User: The target is bacterial dephospho-CoA kinase: MEIGMKRPVLVGITGGLASGKSTVSRFWATTMDLPRIDIDEVCRQLLAKDMPGWHALRSLLPGTFFTAQGDLDRRRLRTALFVDDELRRQINGLVHPLAQDRLWTLVDRLAESMVLVDIPLLYEAGWQDRFDHHVVVYANRAACCRRLIARDRITPEEAVRSLAVQMPLAEKALLAGHVIDNSGCWLFARLQVMHLARLLAPVSSLTIVLQESP
The starting minibinder is: MKKKKKKRGKKFSKKVEELLSEKIMKIIKILIKAAKEGKITLDEAMELFRKIYEKLEELVDDLPDEEDIEKVVELFMKNQTEKIKLKYKNKK

Backbone model:
Amino acid sequence: MEIGMKRPVLVGITGGLASGKSTVSRFWATTMDLPRIDIDEVCRQLLAKDMPGWHALRSLLPGTFFTAQGDLDRRRLRTALFVDDELRRQINGLVHPLAQDRLWTLVDRLAESMVLVDIPLLYEAGWQDRFDHHVVVYANRAACCRRLIARDRITPEEAVRSLAVQMPLAEKALLAGHVIDNSGCWLFARLQVMHLARLLAPVSSLTIVLQESP
Amino acid sequence: MKKKKKKRGKKFSKKVEELLSEKIMKIIKILIKAAKEGKITLDEAMELFRKIYEKLEELVDDLPDEEDIEKVVELFMKNQTEKIKLKYKNKK
Repeated sequence: MEIGMKRPVLVGITGGLASGKSTVSRFWATTMDLPRIDIDEVCRQLLAKDMPGWHALRSLLPGTFFTAQGDLDRRRLRTALFVDDELRRQINGLVHPLAQDRLWTLVDRLAESMVLVDIPLLYEAGWQDRFDHHVVVYANRAACCRRLIARDRITPEEAVRSLAVQMPLAEKALLAGHVIDNSGCWLFARLQVMHLARLLAPVSSLTIVLQESP
Repeated sequence: MKKKKKKRGKKFSKKVEELLSEKIMKIIKILIKAAKEGKITLDEAMELFRKIYEKLEELVDDLPDEEDIEKVVELFMKNQTEKIKLKYKNKK
């Protein structure tokens, strides 16, 4: 009876640029057979042609941001958002409420007792109170810089500048209920994930999974 | 100081992995608490945490018998916990 009257436990997973948040959240979901909602993917879907985010941006942006077929020119938008903080704030103000509504719709449809939500800007958006637990995937500055340089093919100076734009990852970690250190080898990060997965799992769902997994 | 290059991907039994995960997460919790209390910066806490886990991994990799691992892990982590508490008990 409790399952039908209770929403899933929501675990928000966040981090910083190149801290390895997505790797950790995917491993956690896969290992524990949990649903995972990626907020960036939710936002991307909302911006598809004729979706609510697309309509909101259609009303805000000049037609030059759309293709002849009507699709949002995501490359052009990303470039404009990189250099224009006010435009970024306006677009986030339109899209974030839609993403929140979509998140709750997805959560309401889940039968599982727990869901992982991958959300890079959890604290920046002020969403921490929406989650039962929030986990920061931490990596030290040197590791984040190395990973950012390799991923984006940028200079060390550009990597340092990019990291400085966001809330410092150390500040996020101080706000977090739980921290996973992903500065080193994957084995160590994996051990931390396995521990938290047990610590945060509802007892009944863990028991069911172990018994029903022949 | 001569060190053999260790093979990456040494596998541990489920029992050893559970022990390691429990002890590792206990230390990170203690260090983050010290950082929240202002006794150490978070960056310093996380660096100390990494040094501790690297040494623990090294110790465990060098043990031939898994039955000895539990005893070494317990002693090592107890000693690290006591060092951390003593170091930051007197800090102001």
Where do they meet?

Reply: The binder's first two helices cover a mostly helical site. The target offers nonpolar Leu174, Val179, Phe188 and Leu191, along with charged Asp181, Arg190 and Arg198. All structures and binding effects here are computed, not measured.

User: In the first trial, would changing the binder's Glu22 to Arg, Met46 to Ile and Glu47 to Arg make it better?

Reply: Probably not; it looks worse, with no reliable pose. Both glutamates are peripheral, but Met46, on helix 2, rests on the target's Tyr138 and Asp181, where branched isoleucine may fit poorly.

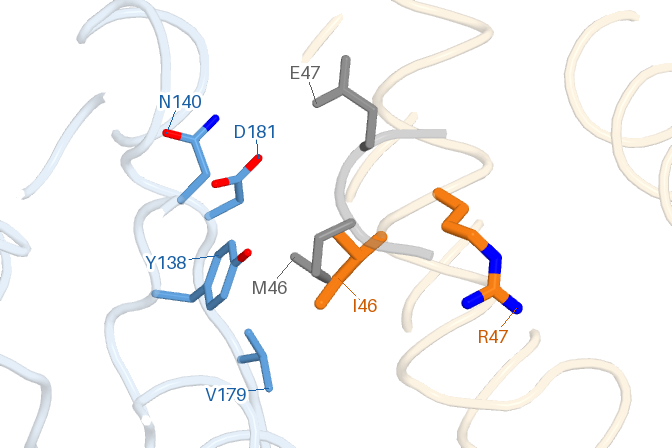
Met46 to Ile and Glu47 to Arg on the parent's pose near target Tyr138 and Asp181, with old side chains gray, new ones orange and target residues blue. The close-ups each come from a single predicted structure, whose polar contacts are dashed; the text counts only contacts that most of the models share.

User: Would a variant with Glu18 to Lys and Glu54 to Asp outcompete the parent?

Reply: No, plausibly it would lose, and its placement is uncertain. Glu54 has no steady contact, but Glu18, on helix 1, forms a salt bridge with the target's Arg198, which lysine would likely repel.

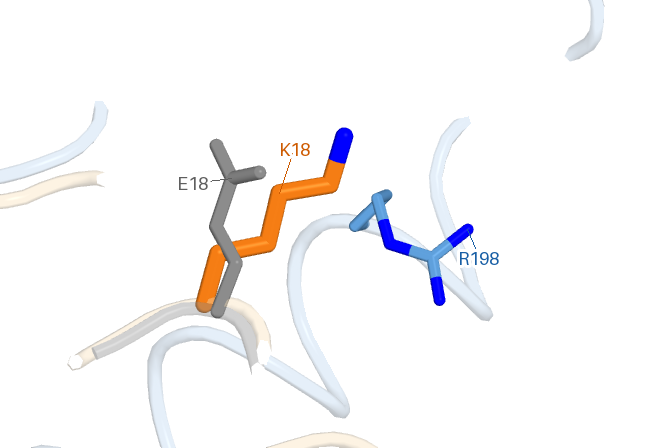
Glu18 to Lys beside target Arg198.

User: Do Phe12 to Pro and Glu18 to Ala reduce affinity?

Reply: Yes, predicted affinity falls, and no dependable pose emerges. Alanine cannot pair with the target's Arg198, though proline may also distort the loop where Phe12 grazes the target's Leu187.

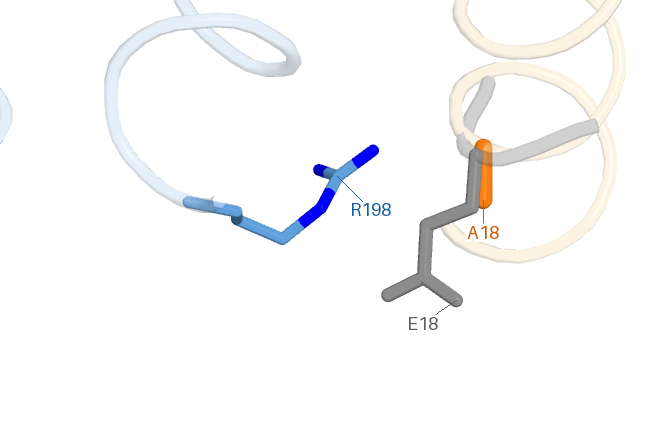
Glu18 to Ala beside target Arg198.

User: Would Glu22 to Lys, Asp43 to Ala and Glu47 to Ala improve the binder?

Reply: Probably not; it looks worse and cannot be placed confidently. Alanine cannot keep Asp43's hydrogen bond to the target's Tyr138, but removing three acids together obscures the cause.

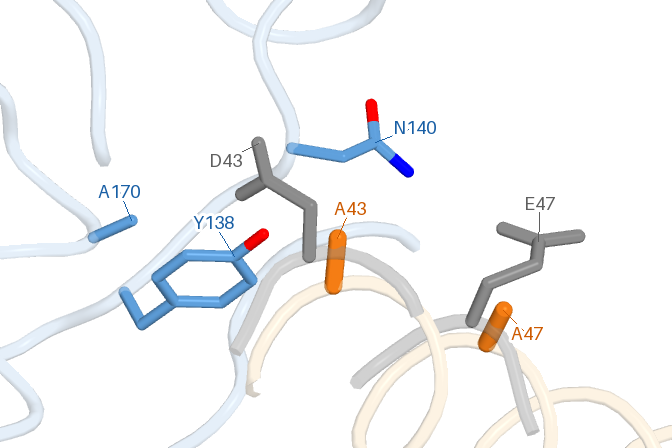
Asp43 to Ala and Glu47 to Ala near target Tyr138 and Asn140.

User: Would Ser21 to Gln with Asp43 to Glu beat the parent?

Reply: Yes, plausibly by a wide margin. Gln21 keeps serine's contact with the target's Leu191, and its longer side chain hydrogen-bonds to Arg198. Glu43 trades the bond to the target's Tyr138 for contact with Ala170. The binder's Tyr53 also gains hydrogen bonds to the target's Asp181 and Gly184 backbone. Either substitution could be responsible, and both carry forward.

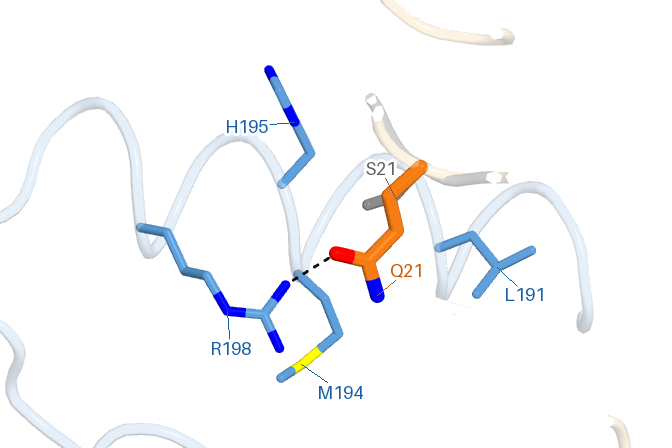
Ser21 to Gln near target Leu191 and Arg198.

User: Do Gln21 to Gly and Leu42 to Ile weaken binding?

Reply: Yes, in the prediction they do. Ile42 touches the same target residues as leucine: Tyr138, Ala170, Ala173 and Leu174. Glycine is the likelier cause, since it loses the bond to the target's Arg198 and tends to destabilize helices.

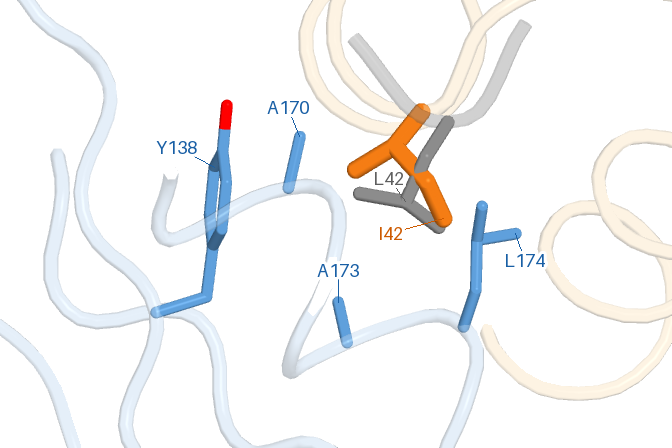
Leu42 to Ile among target Tyr138, Ala170, Ala173 and Leu174.

User: Would Leu42 to Ile, Tyr53 to Phe and Leu56 to Phe make the binder better?

Reply: Probably, yes, and all three enter the parent. Without the hydroxyl, residue 53 gives up its hydrogen bonds and lies against the target's Leu187, Phe188 and Leu191, a patch that should suit a nonpolar ring. Ile42 keeps leucine's contacts and Phe56 has no steady ones, but no substitution's share is isolated.

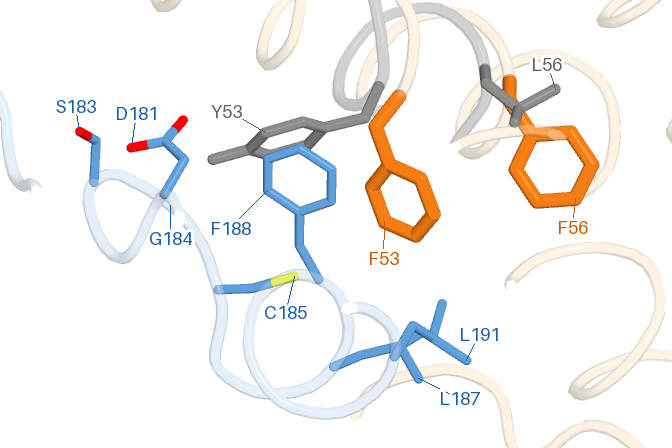
Tyr53 to Phe and Leu56 to Phe, with target Asp181, Leu187, Phe188 and Leu191.

User: Would a variant with Phe12 to Tyr and Met46 to Ser outcompete this parent?

Reply: No, plausibly it would lose. Tyr12 still meets the target's Leu187. Ser46 hydrogen-bonds to the target's Asp181 and Ser183 but loses Val179, while the binder's Arg50 leaves the target's Ser183 and Phe188. The new bonds may not repay the lost packing.

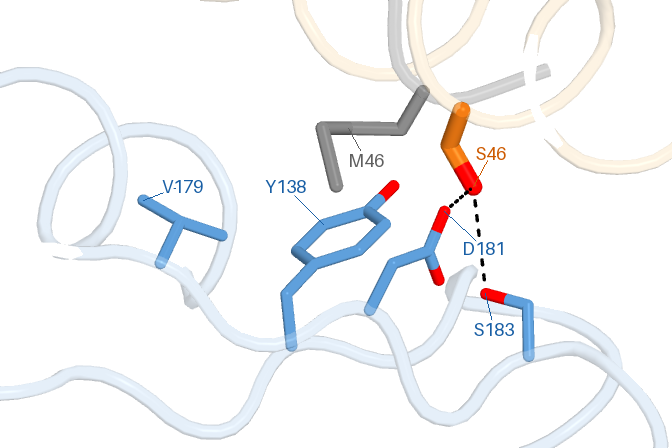
Met46 to Ser near target Tyr138, Val179, Asp181 and Ser183.

User: Do Ile24 to Leu and Lys36 to Met lower affinity?

Reply: Yes, predicted affinity drops sharply. Leu24 keeps isoleucine's contacts with the target's Phe188 and Leu191. Met36, however, only brushes the target's Leu174 and lacks the amine that bonds to the Ala176 backbone, so an anchor for helix 1 may be gone.

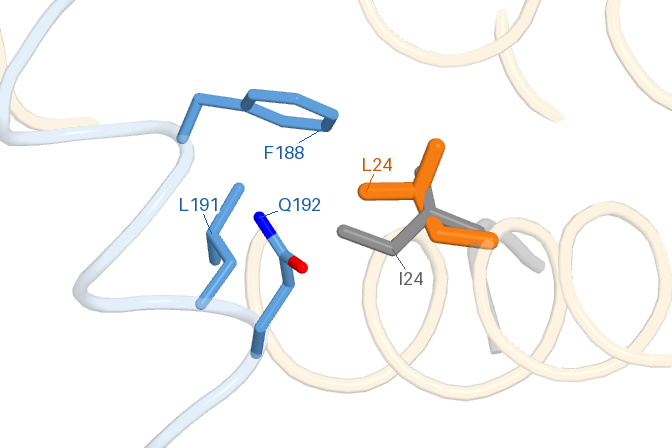
Ile24 to Leu beside target Phe188 and Leu191.

User: Would Glu17 to Arg and Glu47 to Asp be an improvement?

Reply: Probably not; it looks far worse, without a trustworthy pose. Glu47 only skims the target's Asn140, whereas Glu17 forms a salt bridge with the target's Arg190. Arginine would put like charges together.

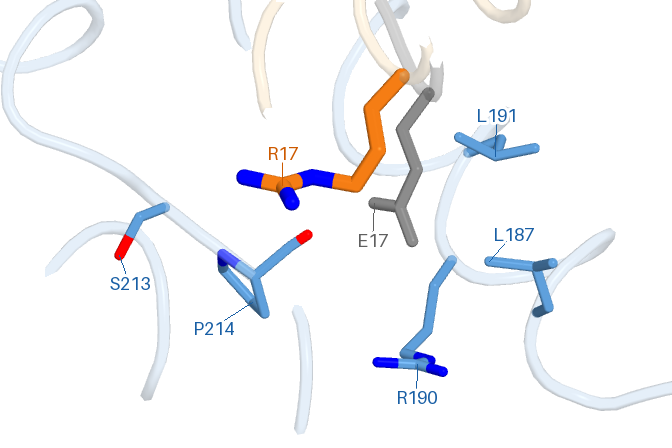
Glu17 to Arg near target Arg190 and Leu191.

User: Would Phe12 to Asn with Phe49 to Ala outdo the parent?

Reply: No, plausibly it would fall behind. Asn12 lets go of the target's Leu187. Phe49 spans the target's Asp181, Phe188 and Gln192, while alanine scarcely reaches Phe188, probably leaving a gap.

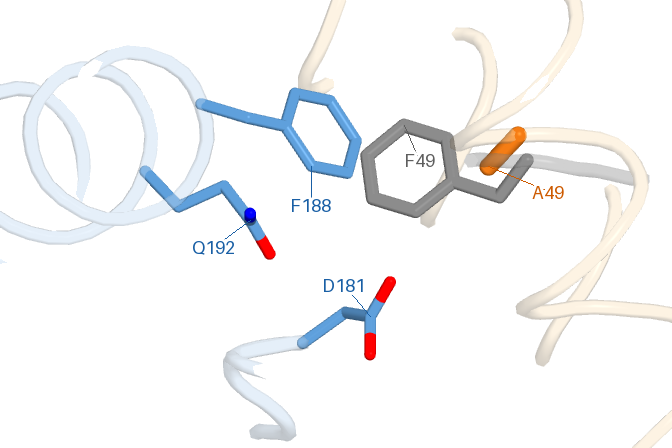
Phe49 to Ala near target Asp181, Phe188 and Gln192.

User: Do Phe12 to Tyr and Glu17 to Ile reduce affinity?

Reply: Yes, a large drop is predicted, and the pose is unresolved. Isoleucine cannot pair with the target's Arg190, so simply avoiding repulsion seems insufficient, although Tyr12 may contribute.

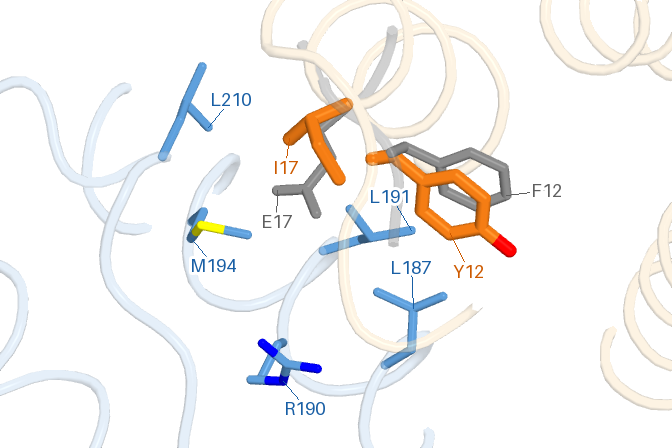
Glu17 to Ile and Phe12 to Tyr near target Leu187 and Arg190.

User: Would Glu17 to Leu, Met46 to Ser and Tyr88 to Phe help?

Reply: Probably not; it looks much worse. Leu17 loses the bridge to the target's Arg190 and hardly touches Leu191. Ser46 again trades the target's Val179 for hydrogen bonds, and residue 88, on helix 3, has no steady contact. Three different replacements of Glu17 now accompany large losses, suggesting its charge matters.

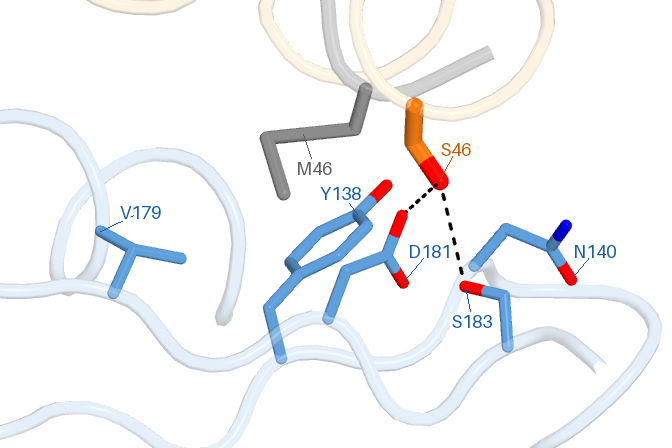
Met46 to Ser near target Val179, Asp181 and Ser183.

User: Would a variant with Ile24 to Met, Met25 to Trp and Met46 to Trp outcompete the parent?

Reply: No, plausibly it would lose heavily, and it sits differently. Residue 24 leaves the target's Phe188 and Leu191, residue 25 leaves His195 and Leu196, and residue 46 moves from around Tyr138 to Phe188. The tryptophans may be too bulky for the original fit.

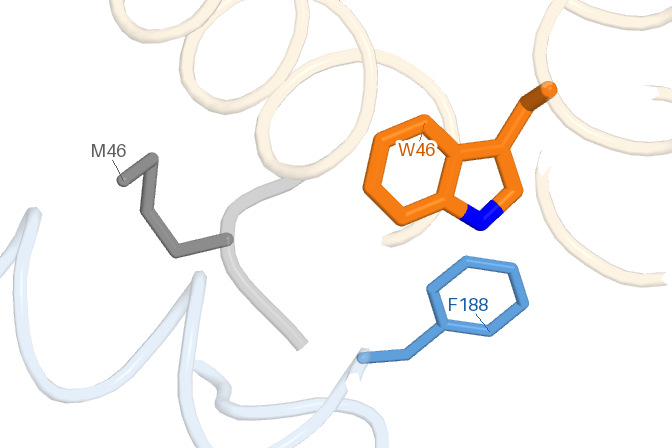
Met46 to Trp beside target Phe188, with the old binder laid onto the new pose.

User: Do Leu20 to Val and Ile42 to Ser cost affinity?

Reply: Yes, a great deal in the prediction, with no convincing pose. Valine may fall short of the target's Leu191, and small, polar serine is ill suited to covering the target's Ala170, Ala173 and Leu174.

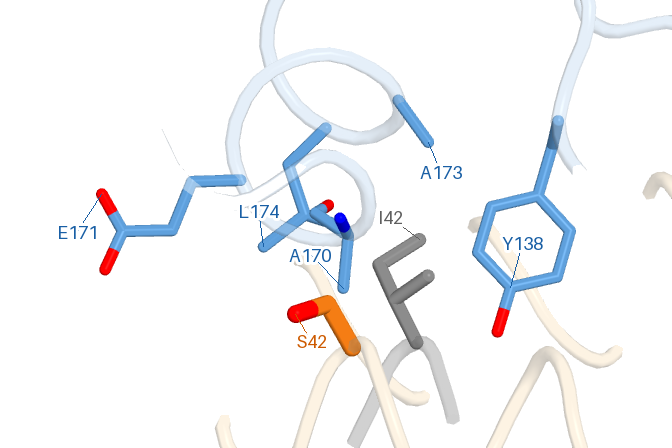
Ile42 to Ser among target Ala170, Ala173 and Leu174.

User: Would Leu20 to Ile and Phe49 to Leu make the binder better?

Reply: Probably not; it looks far worse. Ile20 only grazes the target's Leu191, and Leu49 keeps the target's Phe188 but loses Asp181 and Gln192. Shape seems to matter here as well as hydrophobicity.

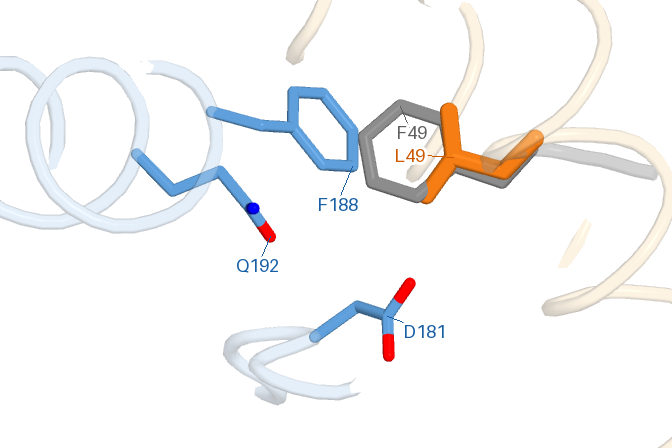
Phe49 to Leu near target Asp181, Phe188 and Gln192.

User: Would Ile28 to Ser with Leu48 to Ile beat the parent?

Reply: Yes, plausibly it would, and both are kept. Residue 28 only brushes the target's Val179 either way, and residue 48 has no steady contact. The binder's Gln21 gains the target's Met194, but that also happens in losing variants, so the contacts do not explain the gain.

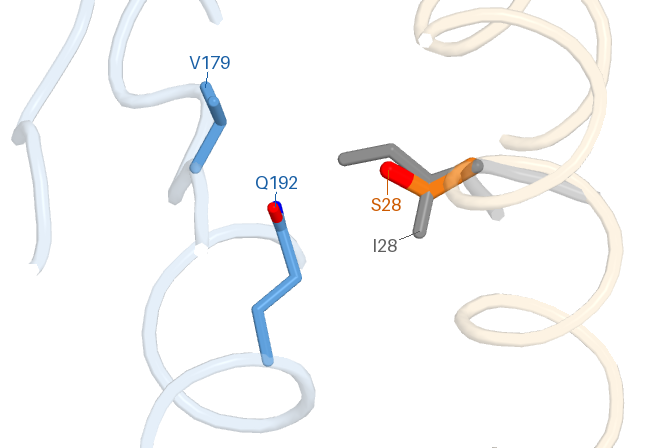
Ile28 to Ser near target Val179 and Gln192.

User: Which design is best overall, and what does this target want?

Reply: That last variant is best, predicted to be far better than the start, with a confidently modelled interface: MKKKKKKRGKKFSKKVEELLQEKIMKISKILIKAAKEGKITIEEAMEIFRKIFEKFEELVDDLPDEEDIEKVVELFMKNQTEKIKLKYKNKK

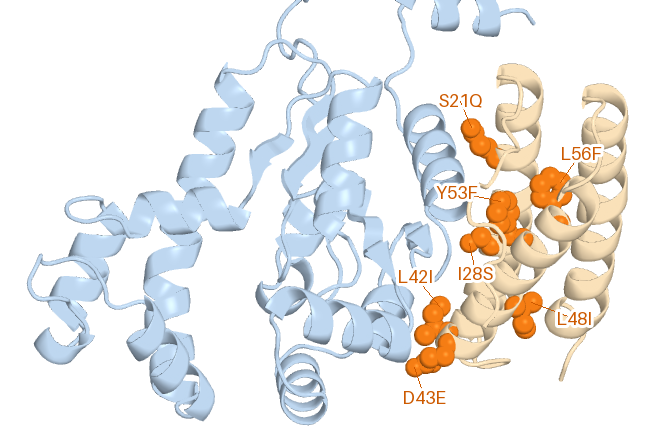
The final complex, with the target pale blue, the binder pale orange and changed side chains as orange spheres.

It carries Gln21, Ser28, Ile42, Glu43, Ile48, Phe53 and Phe56. Since substitutions come in groups, individual preferences are inferences.

On helix 1, the predictions favor acidic Glu17 and Glu18 facing the target's Arg190 and Arg198, a long polar Gln21 bonding to Arg198, and Lys36 reaching the target's Ala176 backbone. They favor nonpolar Leu20, Ile24 and Met25 along the target's helix from Phe188 to Leu196.

On helix 2, they favor aliphatic Ile42 against the target's Ala170, Ala173 and Leu174, flexible Met46 over the target's Tyr138, and aromatic Phe49 and Phe53 around the target's Phe188.

They disfavor neutralizing or reversing the acids at binder positions 17 and 18, shrinking 21, 42, 46 or 49, placing valine or isoleucine at 20, and crowding 25 and 46 with tryptophan.